A lone phenylalanine sits among the strands of the target, D-ribose pyranase from Bacillota (the sequence may be one domain of it), in a site that mixes hydrophobic side chains with many acidic ones. The binder is a 122-residue nanobody.

Target sequence: MSGRRPTLSEVLDLLGHGERVFIIHRLGPHECEAVVEGTIEEVKKTAAVEVCGDNIVERIAGELSDASDPWDDAVPILIITIGGKGANL

Starting binder: QVQLVESGGALVQPGGSLRLSCAASGFTSSIAITRWYRQAPGKEREWVAGIDGTRGFPSYEDSVEGRFTISRDDARNTVYLQMNSLKPEDTAVYYCTKRTFDLDTYRSRTYWGQGTQVTVSS

Backbone model:
Amino acid sequence: MSGRRPTLSEVLDLLGHGERVFIIHRLGPHECEAVVEGTIEEVKKTAAVEVCGDNIVERIAGELSDASDPWDDAVPILIITIGGKGANL
Amino acid sequence: QVQLVESGGALVQPGGSLRLSCAASGFTSSIAITRWYRQAPGKEREWVAGIDGTRGFPSYEDSVEGRFTISRDDARNTVYLQMNSLKPEDTAVYYCTKRTFDLDTYRSRTYWGQGTQVTVSS
Repeated sequence: MSGRRPTLSEVLDLLGHGERVFIIHRLGPHECEAVVEGTIEEVKKTAAVEVCGDNIVERIAGELSDASDPWDDAVPILIITIGGKGANL
Repeated sequence: QVQLVESGGALVQPGGSLRLSCAASGFTSSIAITRWYRQAPGKEREWVAGIDGTRGFPSYEDSVEGRFTISRDDARNTVYLQMNSLKPEDTAVYYCTKRTFDLDTYRSRTYWGQGTQVTVSS
């Protein structure tokens, strides 16, 4: 990676269309909000991603799906945590 | 103690309307996404609609877009699915799901309701 943290849009462009993501917006040390969940193809179509596309990605972590969750069908999900819009804050 | 309870399923005629409710109780985290799924007899479960936990941006599966509307009432901890222009192919058990996130553990967890039956028949 370059020396700068990427935007949400840049990270989503690097992932395969079948990858599953859960996007979380960190608002502060103890505050966050859920943005959207789905495959890359699904989430890139959403208004949520259009609004948050320029937000900086702070963290990407893999999580194994819960066996009781039929959507995941034992496939991993990437949790992508975004922060603010960088230097424009 | 955590519960999701769907309600509002009924028998309706083609072209009719129903509103489904998904009431949440016992959740300690507000960091969550709510989605609706449906499963018709002999078919795989399919995603229908979703709403984010913050801005309330809706999303829909193509076959229901324009006919179904997802919304939420944060004061009642309830998510709604308004279904208009119902067709026989909308007949299914409808399930509400909620995926929560825990910032301290960086883990998510999905909860399912019991389902509510929607039947569209003349």

All structures and binding outcomes here are computed predictions, and none comes from an experiment. Residues are numbered sequentially along each chain, without an antibody numbering scheme. Each mutant is made from and compared with the working design, the best binder so far.

Problem: Could I31N+T54S cost the binder some of its grip on the target?

Solution: No, the predicted grip stays about the same, and neither substitution is kept. In CDR1, Ile31 rests against target Cys32, Glu33 and Ala34, which Asn31 only grazes. In CDR2, Ser54 hydrogen-bonds to target Glu33 instead of the Ala34 backbone, while binder Gly53 gains a backbone bond to Ala34. Gains and losses may cancel.

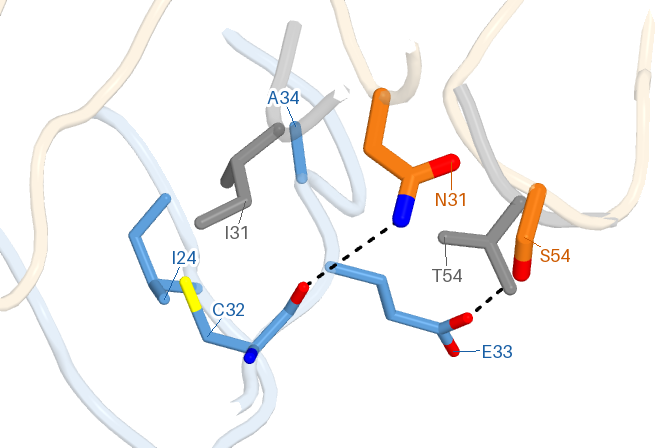
I31N+T54S near target Cys32, Glu33 and Ala34, with old side chains gray, new ones orange and target residues blue. Only one of the repeated predictions is pictured each time, with dashes for its possible hydrogen bonds; the description keeps to bonds found in a majority of the models.

Problem: Determine whether binding rises after S108I.

Solution: No, predicted binding stays flat, so Ser108 remains in CDR3. Isoleucine loses serine's side-chain hydrogen bond to target Glu63 but keeps the backbone one, and extends its packing from target Phe22 to Ile77 and Ile79. The added hydrophobic contact may repay the lost bond.

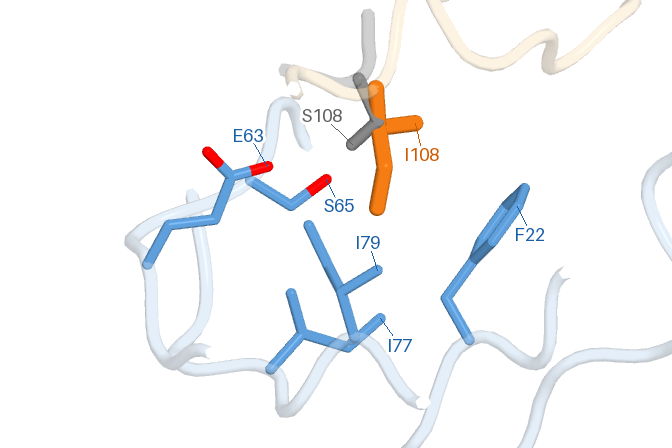
S108I with target Phe22, Glu63, Ile77 and Ile79.

Problem: Does the G53D mutant bind more tightly than the working design?

Solution: No, modelled binding is essentially unchanged, and the substitution is set aside. Binder Gly53 only brushes target Ala34, and aspartate finds no steady partner.

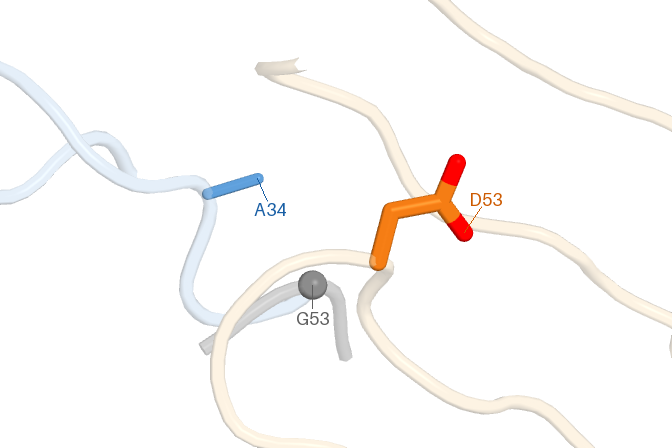
G53D beside target Ala34.

Problem: Predict the consequence of S29Y+F101Y for target engagement.

Solution: Weaker engagement is expected, and the pair is dropped. Binder Ser29 has no lasting target contact, whereas Phe101 lies against target Phe22, Ile24, Cys32 and Ile79. A hydroxyl may suit that greasy patch poorly, but the mutant cannot be placed reliably on the target, and neither substitution can be blamed alone.

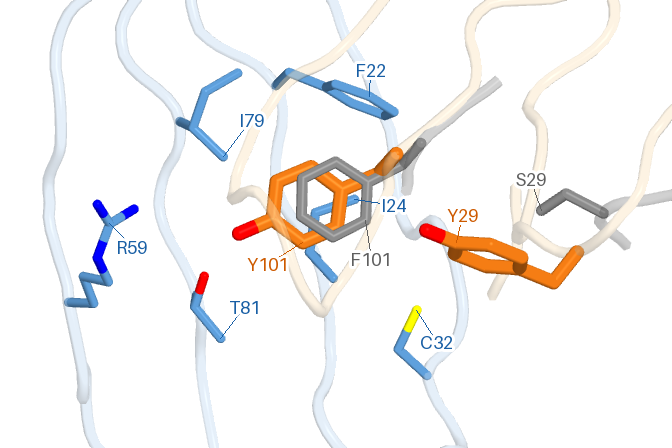
S29Y+F101Y with target Phe22, Ile24, Cys32 and Ile79.

Problem: How does A32K affect recognition of the target?

Solution: Predicted recognition suffers, so the binder keeps Ala32. Alanine lightly touches target Ala34, and lysine makes no stable contact. So small a change in contacts does not explain the decline.

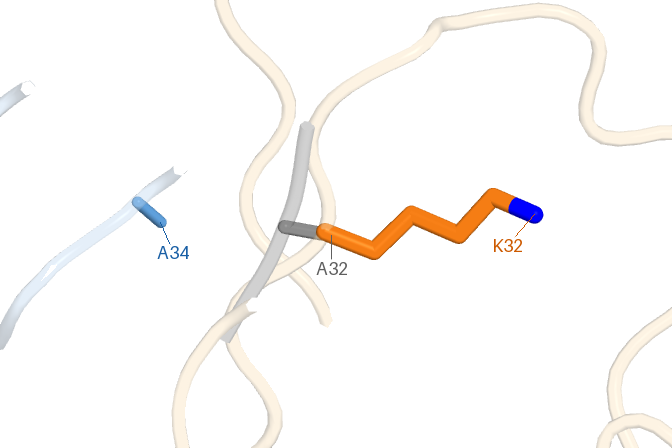
A32K beside target Ala34.

Problem: Does the R107G mutant bind more tightly or more loosely than the working design?

Solution: Neither; it is predicted to bind about as well and is not adopted. Binder Arg107 merely skims target Glu63, and glycine skims Glu63 and Ile79, suggesting that the long side chain contributes little here.

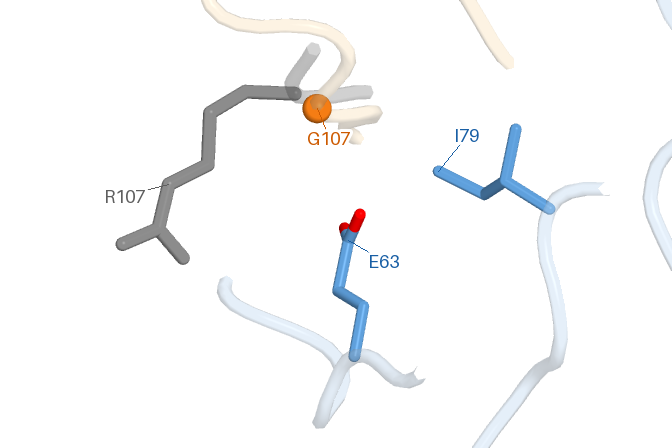
R107G with target Glu63 and Ile79.

Problem: Could R99N cost the binder some of its grip?

Solution: Yes, the computed grip loosens, and Arg99 stays in CDR3. Both side chains pack against target Phe22 and Glu37, but asparagine replaces the salt bridge to Glu37 with a hydrogen bond. Binder Ser108 also loses its bonds to target Glu63. New contacts elsewhere apparently fail to compensate.

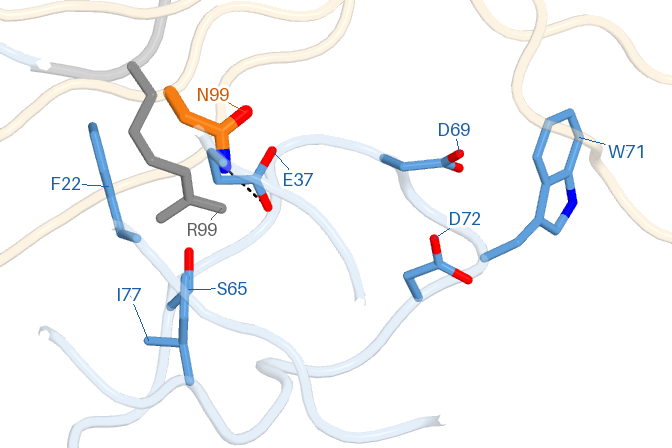
R99N with target Phe22 and Glu37.

Problem: Determine whether binding rises after R55M.

Solution: No, it stays level in the prediction, and Arg55 is retained. In this design the CDR2 arginine only grazes target Glu33, Val51 and Cys52, and methionine grazes the last two, so there seems to be little to lose.

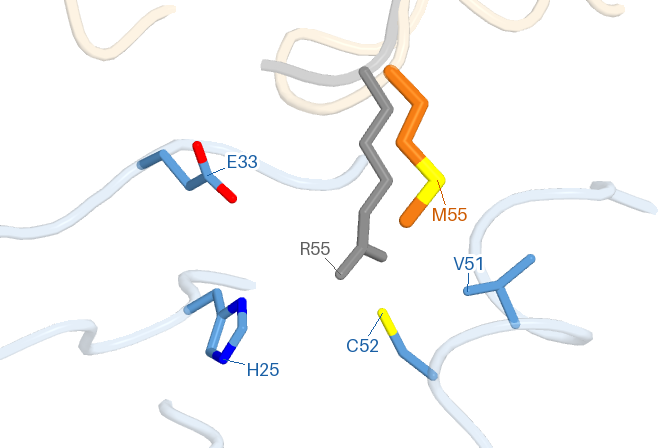
R55M with target Glu33, Val51 and Cys52.

Problem: Does the G56N+L103M mutant bind more tightly than the working design?

Solution: Yes, it is predicted to bind more tightly and becomes the working design. Binder Leu103 contacts target His30 and Cys32, and the longer, flexible methionine also reaches Glu31. Binder position 56 has no steady contact before or after, but neighbouring Arg55 now hydrogen-bonds to target His25 and packs against Glu33. Either substitution, or both, could be responsible.

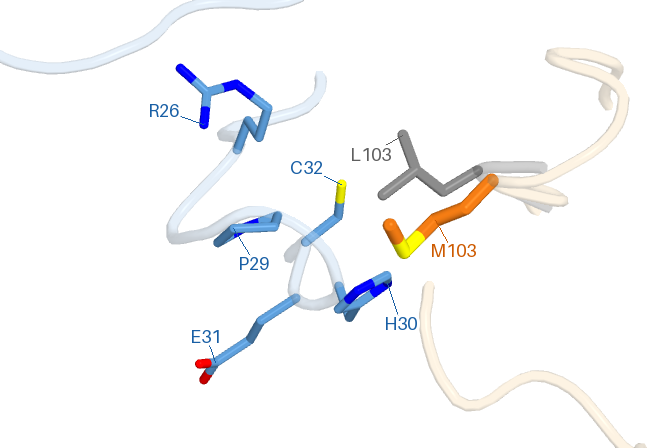
L103M with target His30, Glu31 and Cys32.

Problem: Predict the consequence of Y106E for target engagement.

Solution: Stronger engagement is expected, and Glu106 is carried forward. The CDR3 tyrosine leans on target Arg59, Ala61 and Ile79 and hydrogen-bonds to Thr81. Glutamate keeps only Arg59 but forms a salt bridge with it, suggesting that matching this charge is worth more than the ring's broader contact.

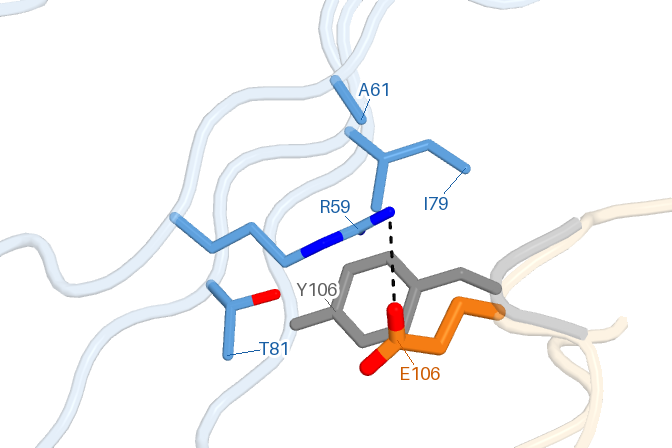
Y106E with target Arg59, Ala61, Ile79 and Thr81.

Problem: What does S59N do to recognition of the target?

Solution: Modelled recognition looks essentially the same, so Ser59 stays in CDR2. Both small polar side chains rest against target Thr46, with no evident advantage to either.

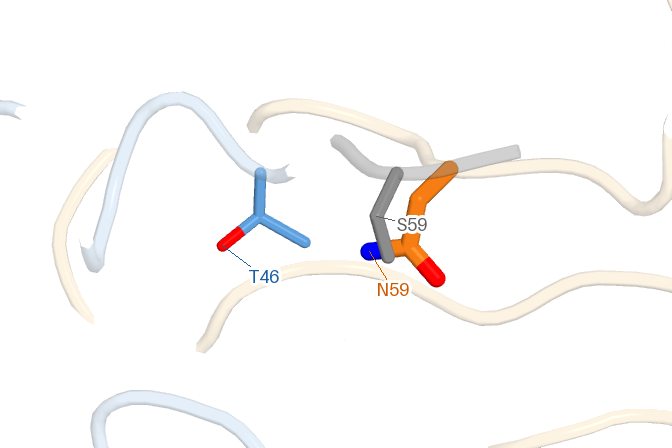
S59N beside target Thr46.

Problem: Does the S108P mutant bind more tightly or more loosely than the working design?

Solution: Far more loosely, by prediction, and it is discarded. Proline touches target Phe22 and Ile79 but loses both of serine's hydrogen bonds to target Glu63. The tolerated isoleucine keeps the backbone bond, so proline's lack of an amide hydrogen is a likely cause, perhaps along with its rigidity.

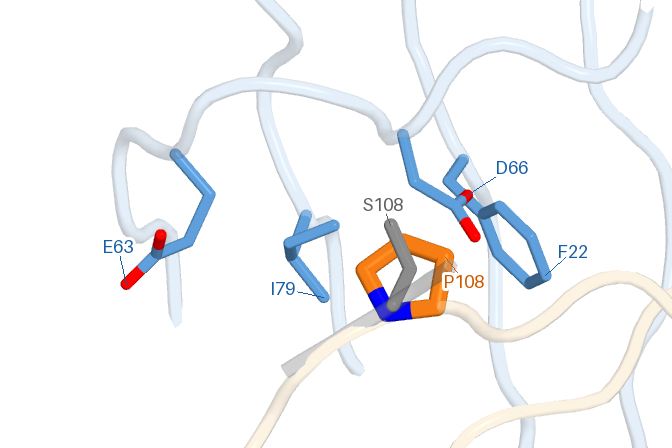
S108P with target Phe22, Glu63 and Ile79.

Problem: Could R99D cost the binder some of its grip?

Solution: Yes, the predicted grip loosens greatly, and Arg99 stays. The binder's arginine packs against target Phe22 and Ile77 and pairs with Glu37. The mutant's placement is too uncertain to read contacts from, but aspartate would plausibly repel that glutamate.

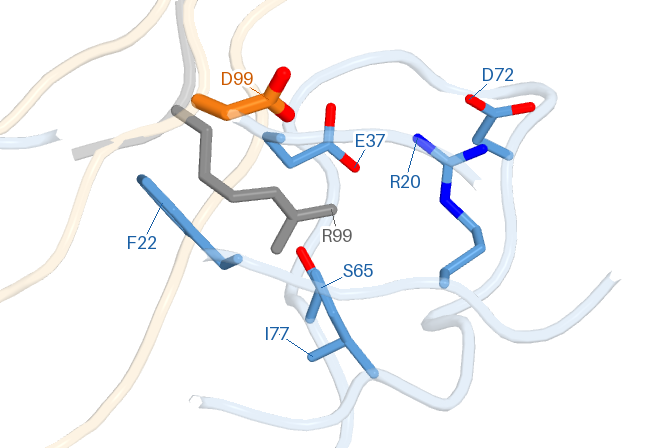
R99D with target Phe22, Glu37 and Ile77.

Problem: Determine whether binding rises after I33L.

Solution: No, computed binding falls, so Ile33 remains in CDR1. Both isomers contact target Phe22 and the strand from Ala34 to Glu37. Binder Arg55 loses its bond to target His25, but that also happens harmlessly with S59N, so the contacts leave this result unexplained.

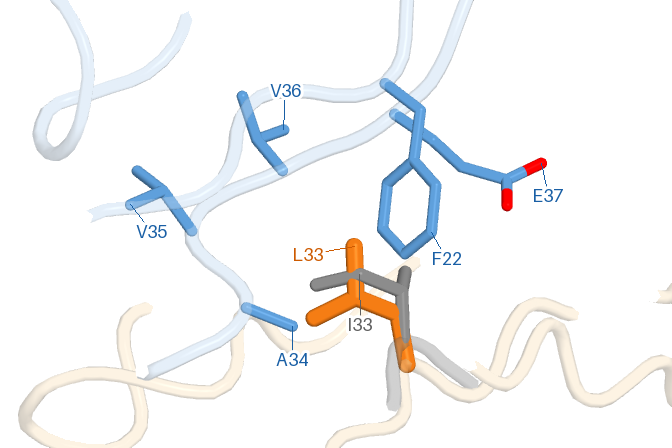
I33L with target Phe22 and Ala34 through Glu37.

Problem: Does the R99M+M103R mutant bind more tightly than the working design?

Solution: No; predicted binding is much weaker, and neither substitution is kept. Binder Met99 preserves arginine's packing but cannot form its salt bridge to target Glu37. Binder Arg103 touches target His30 and bonds to its backbone, but gives up Glu31 and Cys32. The lost bridge fits the other results at position 99, though both substitutions may contribute.

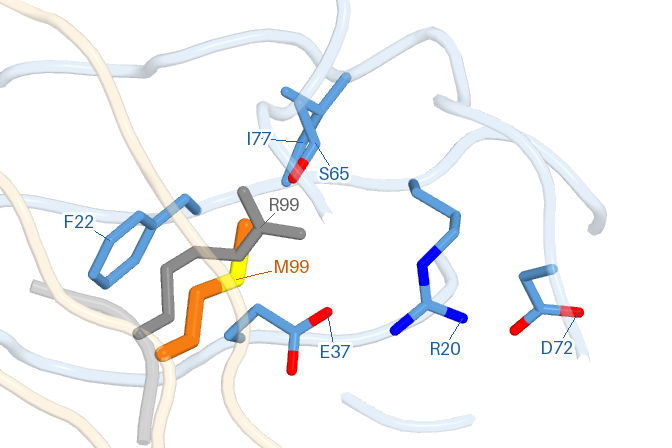
R99M with target Phe22, Glu37 and Ile77.

Problem: Predict the consequence of G53W+F101L for target engagement.

Solution: Much weaker engagement is expected, and the pair is rejected. Binder Leu101 meets target Phe22, Ile24 and Ile79, as phenylalanine does, while binder Trp53 finds no steady partner. Leucine may fill the patch less well, or tryptophan may strain CDR2; this mutant cannot separate the two.

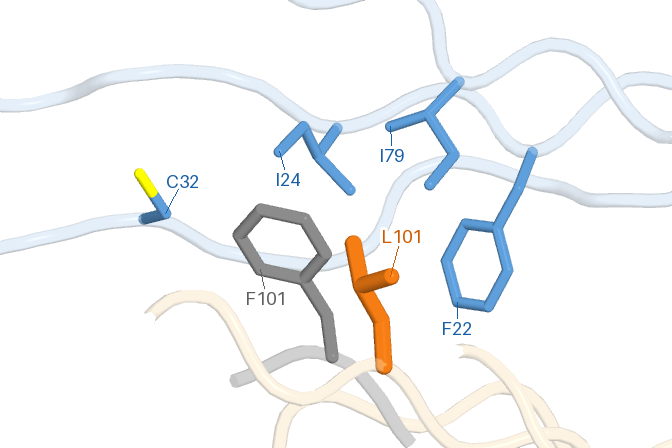
F101L with target Phe22, Ile24 and Ile79.

Problem: How does G53D affect recognition when made in the current working design?

Solution: Predicted recognition improves, and Asp53 is carried forward. Glycine's faint touch on target Ala34 again gives way to no stable contact, but binder Arg99 now gains a salt bridge to target Glu63. The benefit seems indirect and, since G53D is neutral in the starting binder, dependent on the substitutions made since.

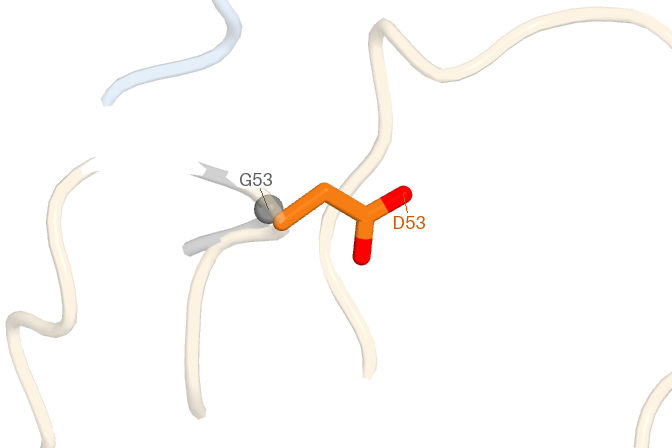
G53D, with no target residue near enough to draw.

Problem: Does the R55Q mutant bind more tightly or more loosely than the working design?

Solution: More loosely in the model, so Arg55 stays. This binder arginine now hydrogen-bonds to target His25 and forms a salt bridge with Glu33. Glutamine keeps only packing and a hydrogen bond with Glu33. Arginine probably matters once it is engaged, which would explain why R55M is tolerated in the starting binder.

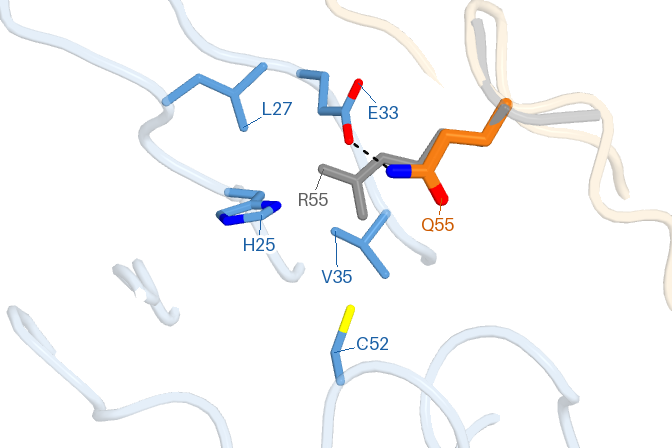
R55Q with target His25 and Glu33.

Problem: Could R99F cost the binder some of its grip?

Solution: Yes, the predicted grip loosens sharply, and the substitution is dropped. Phenylalanine still lies against target Phe22, Glu37 and Ile77 but forfeits the salt bridges to Glu37 and Glu63. Packing apparently cannot replace the positive charge.

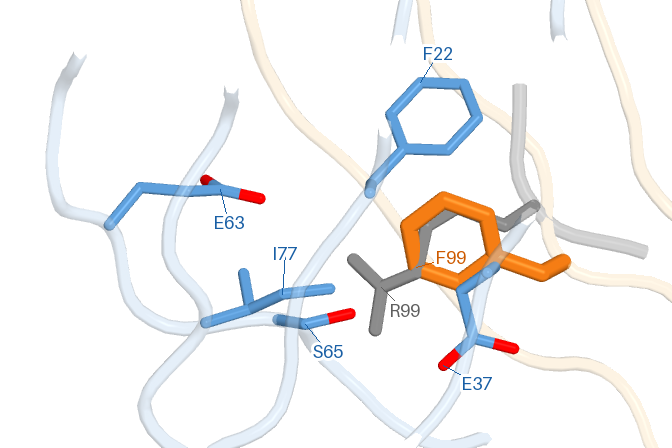
R99F with target Phe22, Glu37, Glu63 and Ile77.

The best design of the series carries G53D+G56N+L103M+Y106E. It is predicted to bind far better than the starting binder, with a confidently modelled interface.

Final binder: QVQLVESGGALVQPGGSLRLSCAASGFTSSIAITRWYRQAPGKEREWVAGIDDTRNFPSYEDSVEGRFTISRDDARNTVYLQMNSLKPEDTAVYYCTKRTFDMDTERSRTYWGQGTQVTVSS

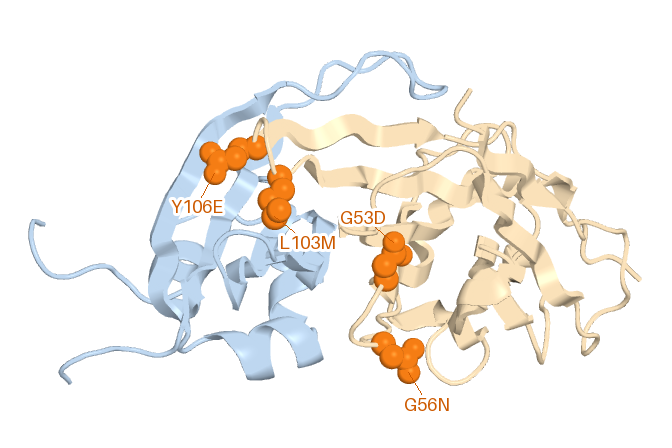
The final complex, with the target pale blue, the binder pale orange and side chains that differ from the start as orange spheres.

The predictions favor a binder that surrounds target Phe22 with hydrophobic contact and pairs with the nearby charges. Binder Ile33 and Phe101 cover that ring and neighbouring strand residues, while Met103, favored together with Asn56, lies along target His30 to Cys32. The clearest charge preference is for binder Arg99, facing target Glu37 and Glu63. Binder Glu106 likewise suits target Arg59, and binder Arg55 suits target His25 and Glu33. Binder position 108 accepts serine or isoleucine, both of which keep a backbone bond to target Glu63. Binder Asp53 helps only in the later background.

The predictions argue against neutral or acidic side chains at binder position 99, proline at 108, lysine at 32, leucine at 33 and glutamine in place of an engaged Arg55. Phe101 is also best left alone, although its replacements appear only alongside other substitutions.